Designing a nanobody against an Acinetobacter DUF1871 domain-containing protein

Target sequence, possibly one domain of the full protein: MNTEDKSDFFIHQLHEILLKDWDPKNIQKKPEFEDEYDSYIEDLLDIFAEENASQTQIVELLLYIEDTLSLKPNEKRAVSVADKIWQAFEEFIS

Starting nanobody, numbered sequentially rather than by an antibody scheme: QVQLVESGGGLVQPGRSLRLSCAASGYTGLFLFAAWYRQAPGKQRELVASILLNGETDYADSVKGRFTISRDNGKNTVYLQMNSLKPEDTAVYYCNVLFERYWGQGTQVTVSS

Modelled complex:
């Protein structure tokens, strides 16, 4: 897989994880809004670009976003989703 | 506050070389993905070269063997070494960092007799 394919696959994985595994606004029932979480991908990329990036930063980001959306923070979901996001990142940099 | 500033473009004769630089001012991150794109008049922008954090590189078929992408993390800079330039390499060259998130304004490369 060339660098463009690896990059596109990584971004696609992040999109799918946010939409299908995280989905705090429950928009899976409204497929016309599938891009609702796309701006949060930029926030994840900023974390991954840090020299000392960590999975904990992802958990904190997800919980922070849930709070700013006035949703009940779901720590177990945030930890599970962050683990999937981190695994996707580790695959990308391998 | 991130600004990508390309330099090194210009007018050159066929067969000559140019080295493009992309200084990522205000960018404090690792180069997870960096790339050079180009756009000739009347054409769509095309990927020319890319480099991943692990050092893996890739090139458009039209430039393989002639162009080399590299980076200097200490200078926060991405480079494109362009050898054996041809008239068909004439384009505006754009630097891109972090999966299309940050873009430069472009630098003109013109290869003509």

All structures and binding effects here are predictions, not measurements, and they may be mistaken.

1. The first design swaps E to Y at position 56 in the binder's CDR2, where the glutamate rests against target T3 and K6 and forms a salt bridge with K6. Predicted binding is essentially unchanged. The tyrosine hydrogen-bonds to the backbone of target M1 and lies against N2 and T3, which may just offset the lost charge pair. The starting nanobody remains the parent sequence, on which the next swaps are made.

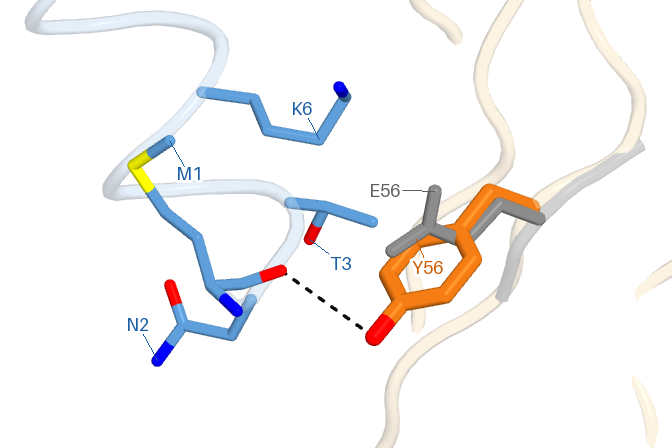
E to Y at position 56 near target M1, N2, T3 and K6, with the old side chain gray, the new one orange and target residues blue. In every panel, a dashed line is a polar contact in that particular model; the discussion ignores those that don't recur across predictions.

2. This design combines D to P at position 58 in CDR2 with three CDR3 swaps: L to Y at 98, F to L at 99 and R to S at 101. Binder D58 touches target N2 and T3, and L98 touches L45 and A49. Binder F99 sits among target S7, F10, I11, L45 and F92, while R101 forms salt bridges with E42 and D46. The set is predicted to destabilize the complex greatly and is dropped. No reliable pose emerges, but removing charge pairs while reshaping hydrophobic contacts plausibly costs too much.

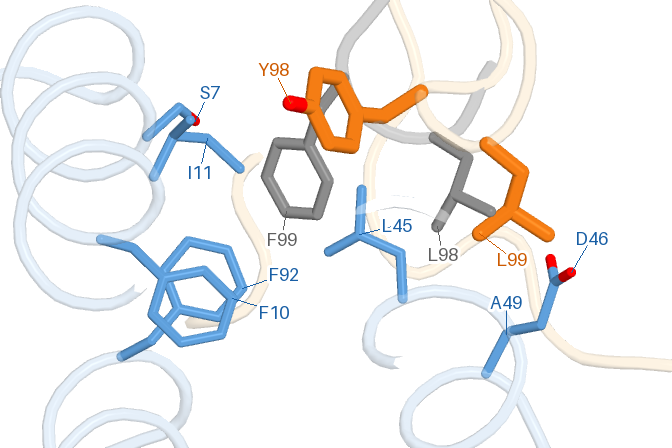
L to Y at 98 and F to L at 99, overlaid on the parent pose near target F10, I11, L45 and F92.

3. Next come L to G at position 30 in CDR1, L to P at 52 and T to D at 57 in CDR2, and F to Y at 99. Binder L30 contacts target A49 and E51, with a backbone hydrogen bond to A49. Binder L52 lies against target T3, K6 and F92, T57 grazes T3, and F99 occupies its largely hydrophobic patch. The design is predicted to bind much worse and is discarded. Its placement is uncertain, though glycine and proline may both sacrifice packing and alter loop shape.

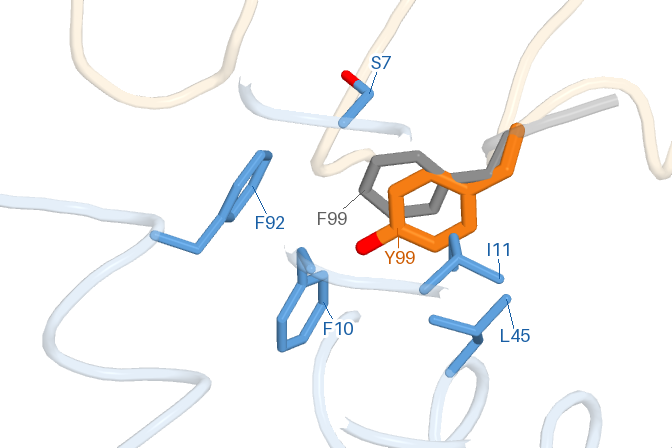
F to Y at 99, overlaid on the parent pose near target S7, F10, I11, L45 and F92.

4. The swaps are G to Y at position 29 in CDR1, D to R at 58, F to Y at 99 and R to Y at 101. Binder G29 only brushes target A49, while the others contact the target's N-terminus, hydrophobic patch and acidic E42 and D46, respectively. Predicted binding is far weaker, so the parent sequence stays. Without a dependable pose, crowding and lost salt bridges are only possible explanations.

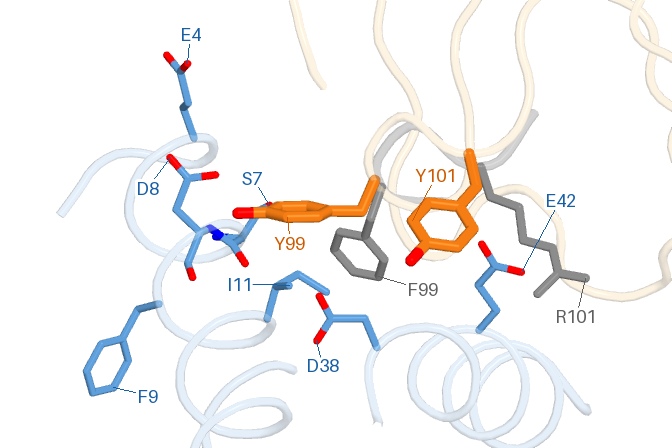
F to Y at 99 and R to Y at 101, overlaid on the parent pose near target S7, D8, I11 and E42.

5. A single swap, Y to L at position 102, replaces a CDR3 residue that just reaches target D46. It is predicted to leave stability about the same and is not kept. The leucine makes no lasting target contact, binder L32 trades target F89 for L45, and binder R101 loses its salt bridge to E42. Position 102 appears peripheral.

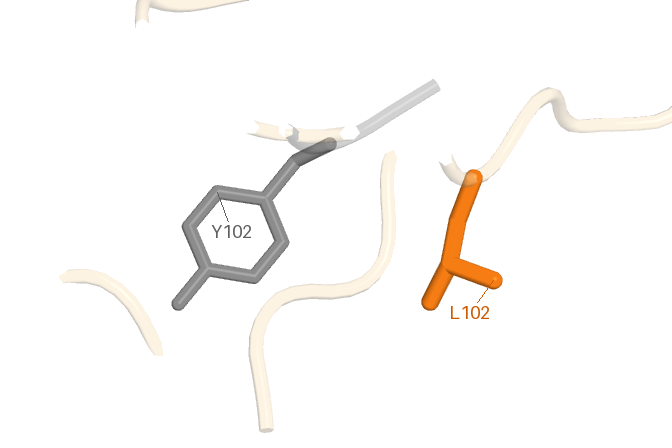
Y to L at 102, with the old binder overlaid on the new pose and no target residue near enough to draw.

6. Here the swap is L to Y at position 52, where the leucine meets target T3, K6 and F92. The design is predicted to bind about as well as the parent sequence, which is retained. The tyrosine keeps the K6 and F92 contacts and hydrogen-bonds to the T3 backbone, but binder E56 stops packing against target T3 and K6. Gain and loss may cancel.

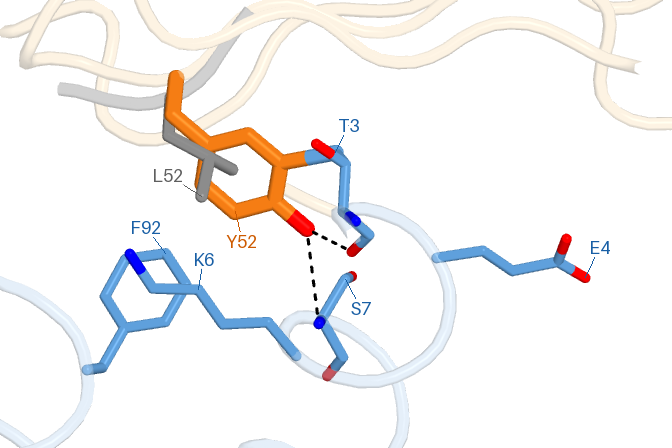
L to Y at 52 beside target T3, K6 and F92.

7. This design makes T to K at position 28, L to R at 30 and F to Y at 33 in CDR1, plus L to Y at 53 in CDR2. Binder T28 has no persistent contact, L30 meets target A49 and E51, F33 rests on S7, and L53 skims I93. Predicted binding is much stronger, and this becomes the parent sequence. Binder R30 keeps the backbone bond to target A49 and adds a hydrogen bond to the F48 backbone. Binder Y33 and S50 hydrogen-bond to target E4, Y53 packs against F92 and I93 and bonds to their backbone, and K28 stays free. Arginine and tyrosine can donate hydrogen bonds to exposed oxygens at helix ends, which may help, but no single swap can be credited.

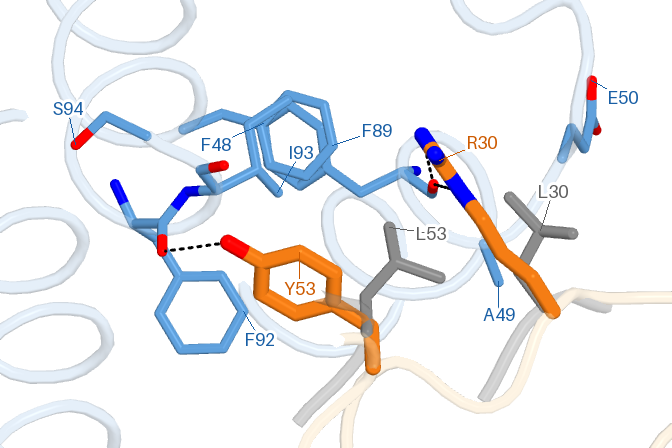
L to R at 30 and L to Y at 53, with target F48, A49, F92 and I93.

8. The next set is G to E at position 29, Y to H at 33, S to Y at 50 and E to D at 56. Binder G29 grazes target A49, Y33 hydrogen-bonds to E4, S50 in CDR2 bonds to T3 and E4, and E56 pairs with K6. These swaps are predicted to destabilize the complex severely and are abandoned. No trustworthy pose is found, but a tyrosine may be too bulky where serine fits against the target's first helix.

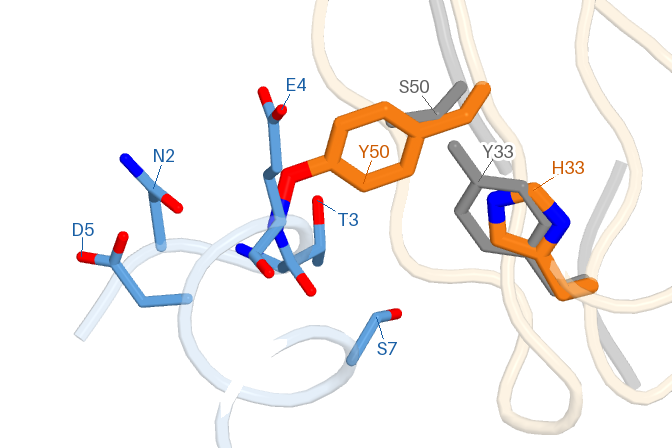
S to Y at 50 and Y to H at 33, near target T3, E4 and S7.

9. On its own, F to R at position 99 replaces the ring lying among target S7, F10, I11, L45 and F92. The design is predicted to bind far worse and is set aside. The arginine forms salt bridges with target E4 and D8, but the binder shifts: Y33 and S50 lose their hydrogen bonds to target E4, and R30 stops packing on A49. In this parent sequence, the new charge pairs apparently cannot repay the lost packing and disturbed neighbors.

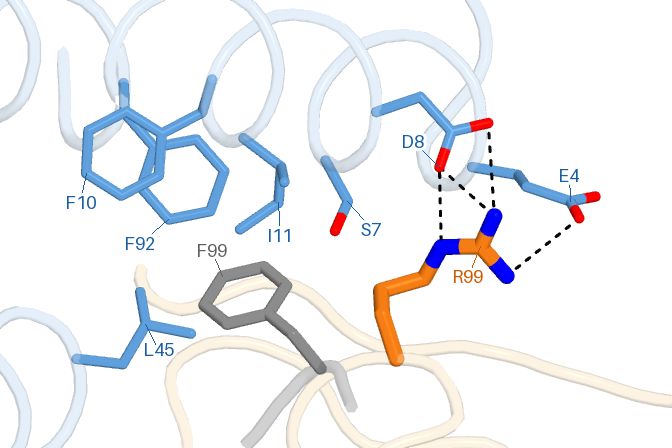
F to R at 99, with target E4, D8, F10, I11, L45 and F92.

10. This design swaps R to M at position 30, Y to I at 33, L to W at 52 and D to A at 58. Binder R30 bonds to the backbone of target F48 and A49, Y33 bonds to E4, L52 touches T3, K6 and F92, and D58 touches T3. Predicted binding is much weaker, and none is kept. The pose is unresolved, although losing side-chain hydrogen bonds at both 30 and 33 could contribute.

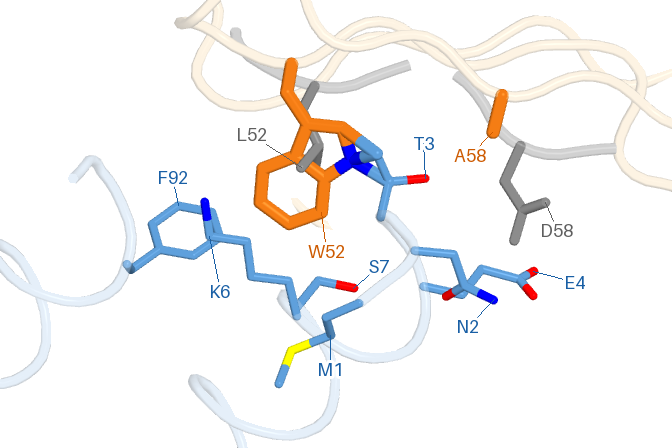
L to W at 52 and D to A at 58, near target N2, T3, K6 and F92.

11. Now the swaps are Y to N at position 33, E to M at 56 and F to L at 99. The old residues meet target E4 and S7, K6, and the hydrophobic patch, respectively. The trio is predicted to destabilize the complex strongly, leaving the parent sequence in place. With no convincing pose, one can only suspect the combined loss of two rings and a salt bridge.

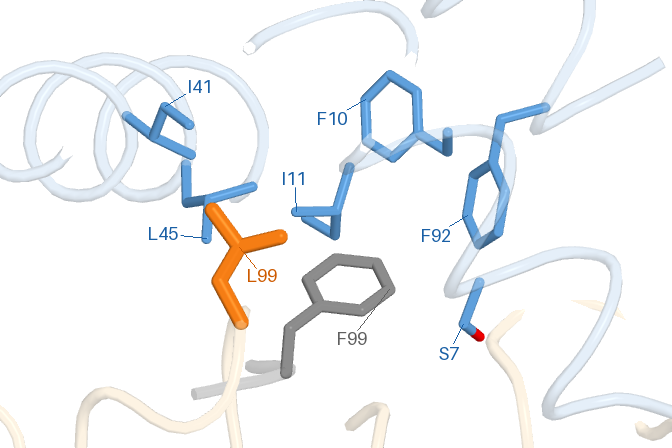
F to L at 99, overlaid on the parent pose near target F10, I11, L45 and F92.

12. The lone swap E to P at position 100 changes a CDR3 residue that only brushes target I11. Predicted binding is far weaker, and the swap is dropped. The proline touches target E42 and the pose moves. Binder R30 gains a salt bridge to target E51, but Y33 loses its hydrogen bond to E4 and framework L47 leaves E4. Proline restricts the backbone, so it probably reshapes the loop even from a position with little direct contact.

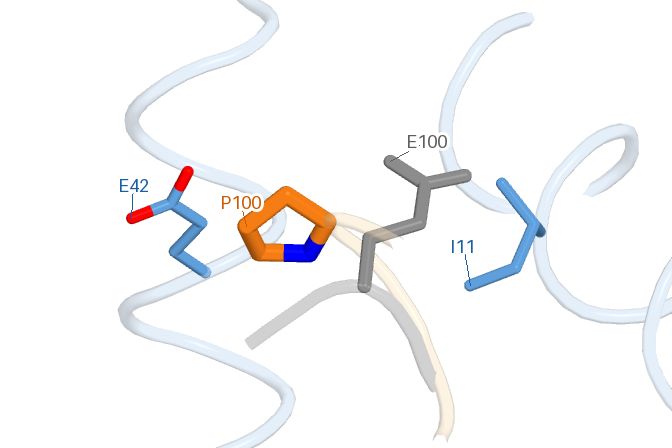
E to P at 100 beside target I11 and E42.

13. This design combines Y to W at position 27 in CDR1, Y to K at 33, L to Y at 52 and Y to V at 53. Binder Y27 skims target A49, Y33 bonds to E4, L52 meets T3, K6 and F92, and Y53 engages F92 and I93. It is predicted to bind much worse and is not carried forward. No credible pose results. The swap at 52 was neutral in an earlier background, so suspicion leans toward the others.

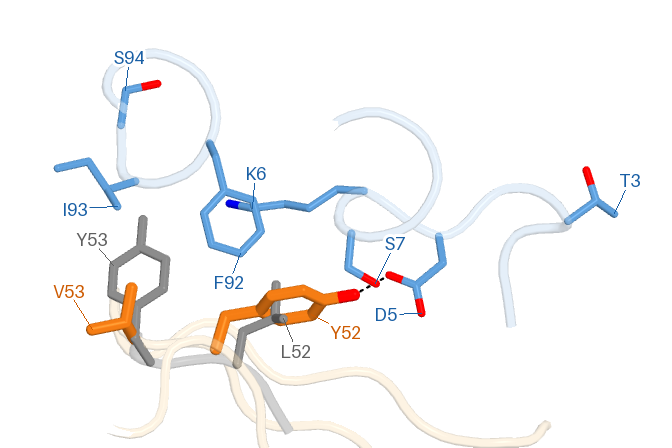
L to Y at 52 and Y to V at 53, near target T3, K6, F92 and I93.

14. The swaps are L to N at position 52, D to E at 58, F to L at 99 and Y to D at 102. Binder L52 and F99 both reach target F92, D58 touches T3, and Y102 hydrogen-bonds to D46 in this parent sequence. Together they are predicted to destabilize the complex greatly and are discarded. In a shifted pose, binder E58 hydrogen-bonds to target T3, but N52 hardly reaches the target, L99 moves toward I41, E42 and L45, and D102 makes no stable contact. Losing both contacts with target F92 may be part of the cost.

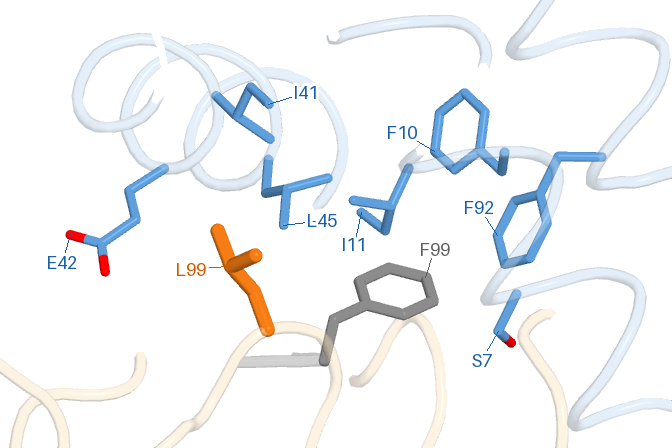
F to L at 99, with target F10, I41, E42, L45 and F92.

15. Next are A to S at position 34 in CDR1, L to G at 98 and F to R at 99. Binder A34 has no lasting target contact, L98 touches target L45 and A49, and F99 covers the hydrophobic patch. Predicted binding is much weaker, so the parent sequence stands. The pose is too uncertain for contacts to explain why.

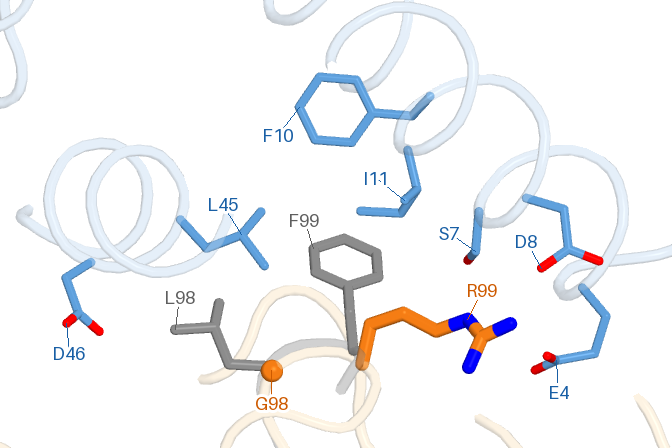
F to R at 99 and L to G at 98, overlaid on the parent pose near target E4, D8, I11 and L45.

16. The swap Y to L at position 53 restores the starting residue, replacing a ring that packs against target F92 and I93 and bonds to their backbone. It is predicted to stabilize the complex, and the design becomes the parent sequence. The leucine lies against target F89 and I93, while binder N54 now touches I93 and bonds to the S94 backbone. A few contacts elsewhere lapse, but the smaller side chain may let CDR2 settle against the target's C-terminus. Design 7's gain therefore probably came from its CDR1 swaps.

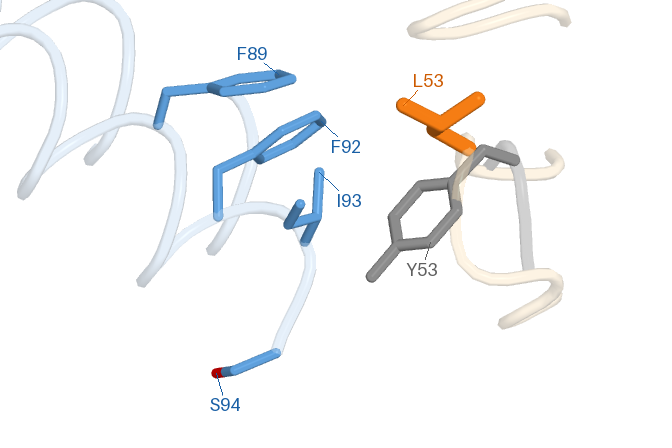
Y to L at 53 beside target F89, F92, I93 and S94.

17. This design makes Y to F at position 33, L to G at 98 and F to R at 99. Binder Y33 bonds to target E4, L98 touches L45, and F99 sits on the hydrophobic patch. It is predicted to bind better and is adopted as the parent sequence. Binder R99 forms salt bridges with target E4 and D8, F33 lies against T3, E4 and S7, and G98 makes no steady contact. Framework Y37 now bonds to target E4, and binder L32 reaches F92. Arginine fared poorly in designs 9 and 15, which both had tyrosines at 33 and 53. Removing the hydroxyl at 33 may free target E4 for it, but that swap is not isolated.

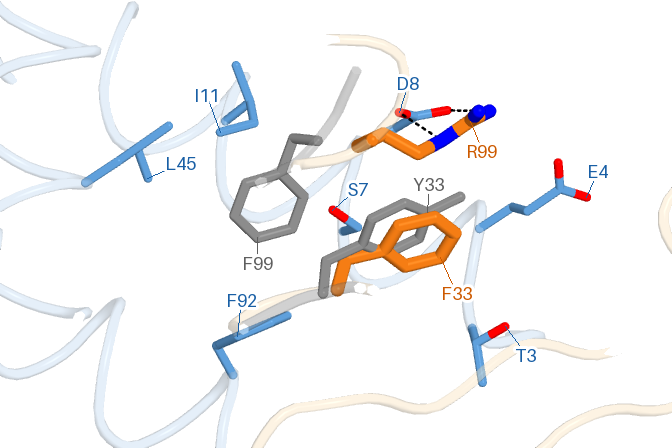
F to R at 99 and Y to F at 33, with target T3, E4, S7 and D8.

18. Four CDR2 swaps follow: L to S at position 52, L to R at 53, E to R at 56 and D to E at 58. Binder L52 touches target T3, K6 and F92, L53 touches F89 and I93, E56 pairs with K6, and D58 hydrogen-bonds to T3. The design is predicted to bind far worse and is dropped. No firm pose emerges, but it gives up hydrophobic packing and puts a positive charge near target K6, either of which could hurt.

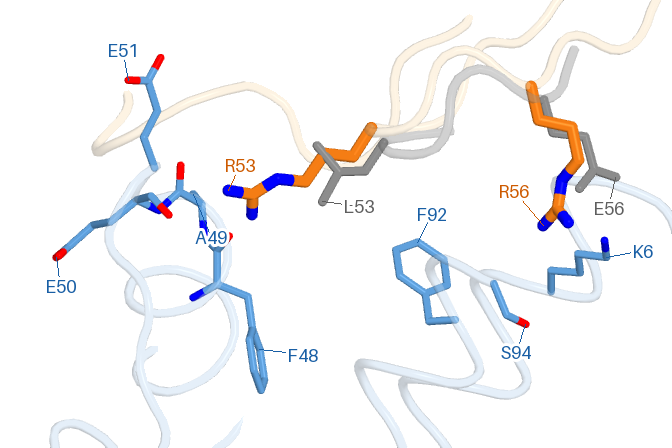
L to R at 53 and E to R at 56, overlaid on the parent pose near target K6, F92 and S94.

Design 17 is the best overall, with a confidently modelled interface and much stronger predicted binding than the start. It carries T to K at position 28, L to R at 30, L to G at 98 and F to R at 99.

Final sequence: QVQLVESGGGLVQPGRSLRLSCAASGYKGRFLFAAWYRQAPGKQRELVASILLNGETDYADSVKGRFTISRDNGKNTVYLQMNSLKPEDTAVYYCNVGRERYWGQGTQVTVSS

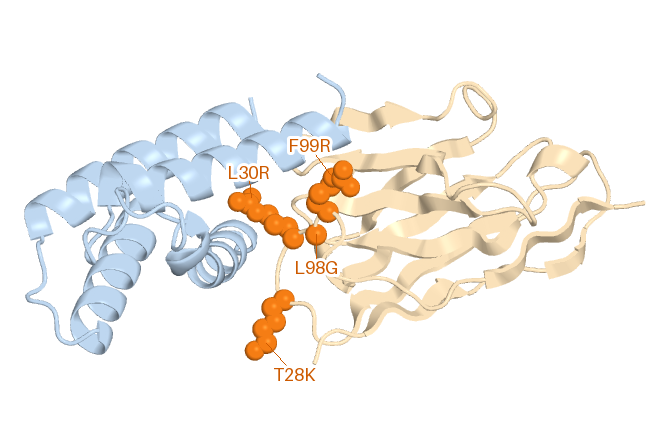
The final complex, with the target pale blue, the binder pale orange and side chains that differ from the start as orange spheres.

For this target, the predictions favor charged side chains matched to its helices. Binder R99 pairs with target E4 and D8, R101 with E42 and D46, and E56 with K6, although tyrosine is tolerated at 56. Arginine at 99 is favored only alongside F33, L53 and G98; with tyrosines at 33 and 53, every design that replaces F99 fares much worse.

They also favor moderately sized hydrophobic residues: binder L32 against target L45, F48 and F92, L52 against F92, and L53, in preference to tyrosine, against F89 and I93. Polar groups secure the edges. Binder R30 bonds to the target backbone from F48 to E50, N54 to the C-terminus, S50 and D58 to T3, and Y37 to E4, where F33 and L47 also pack.

The predictions argue against proline at 100 and, less certainly because the swaps came in groups, against bulk at 50, stripping the hydrophobic side chains from 52 and 53, and positive charge facing target K6. A new hydrogen bond or salt bridge seems to pay only when the surrounding residues can accommodate it.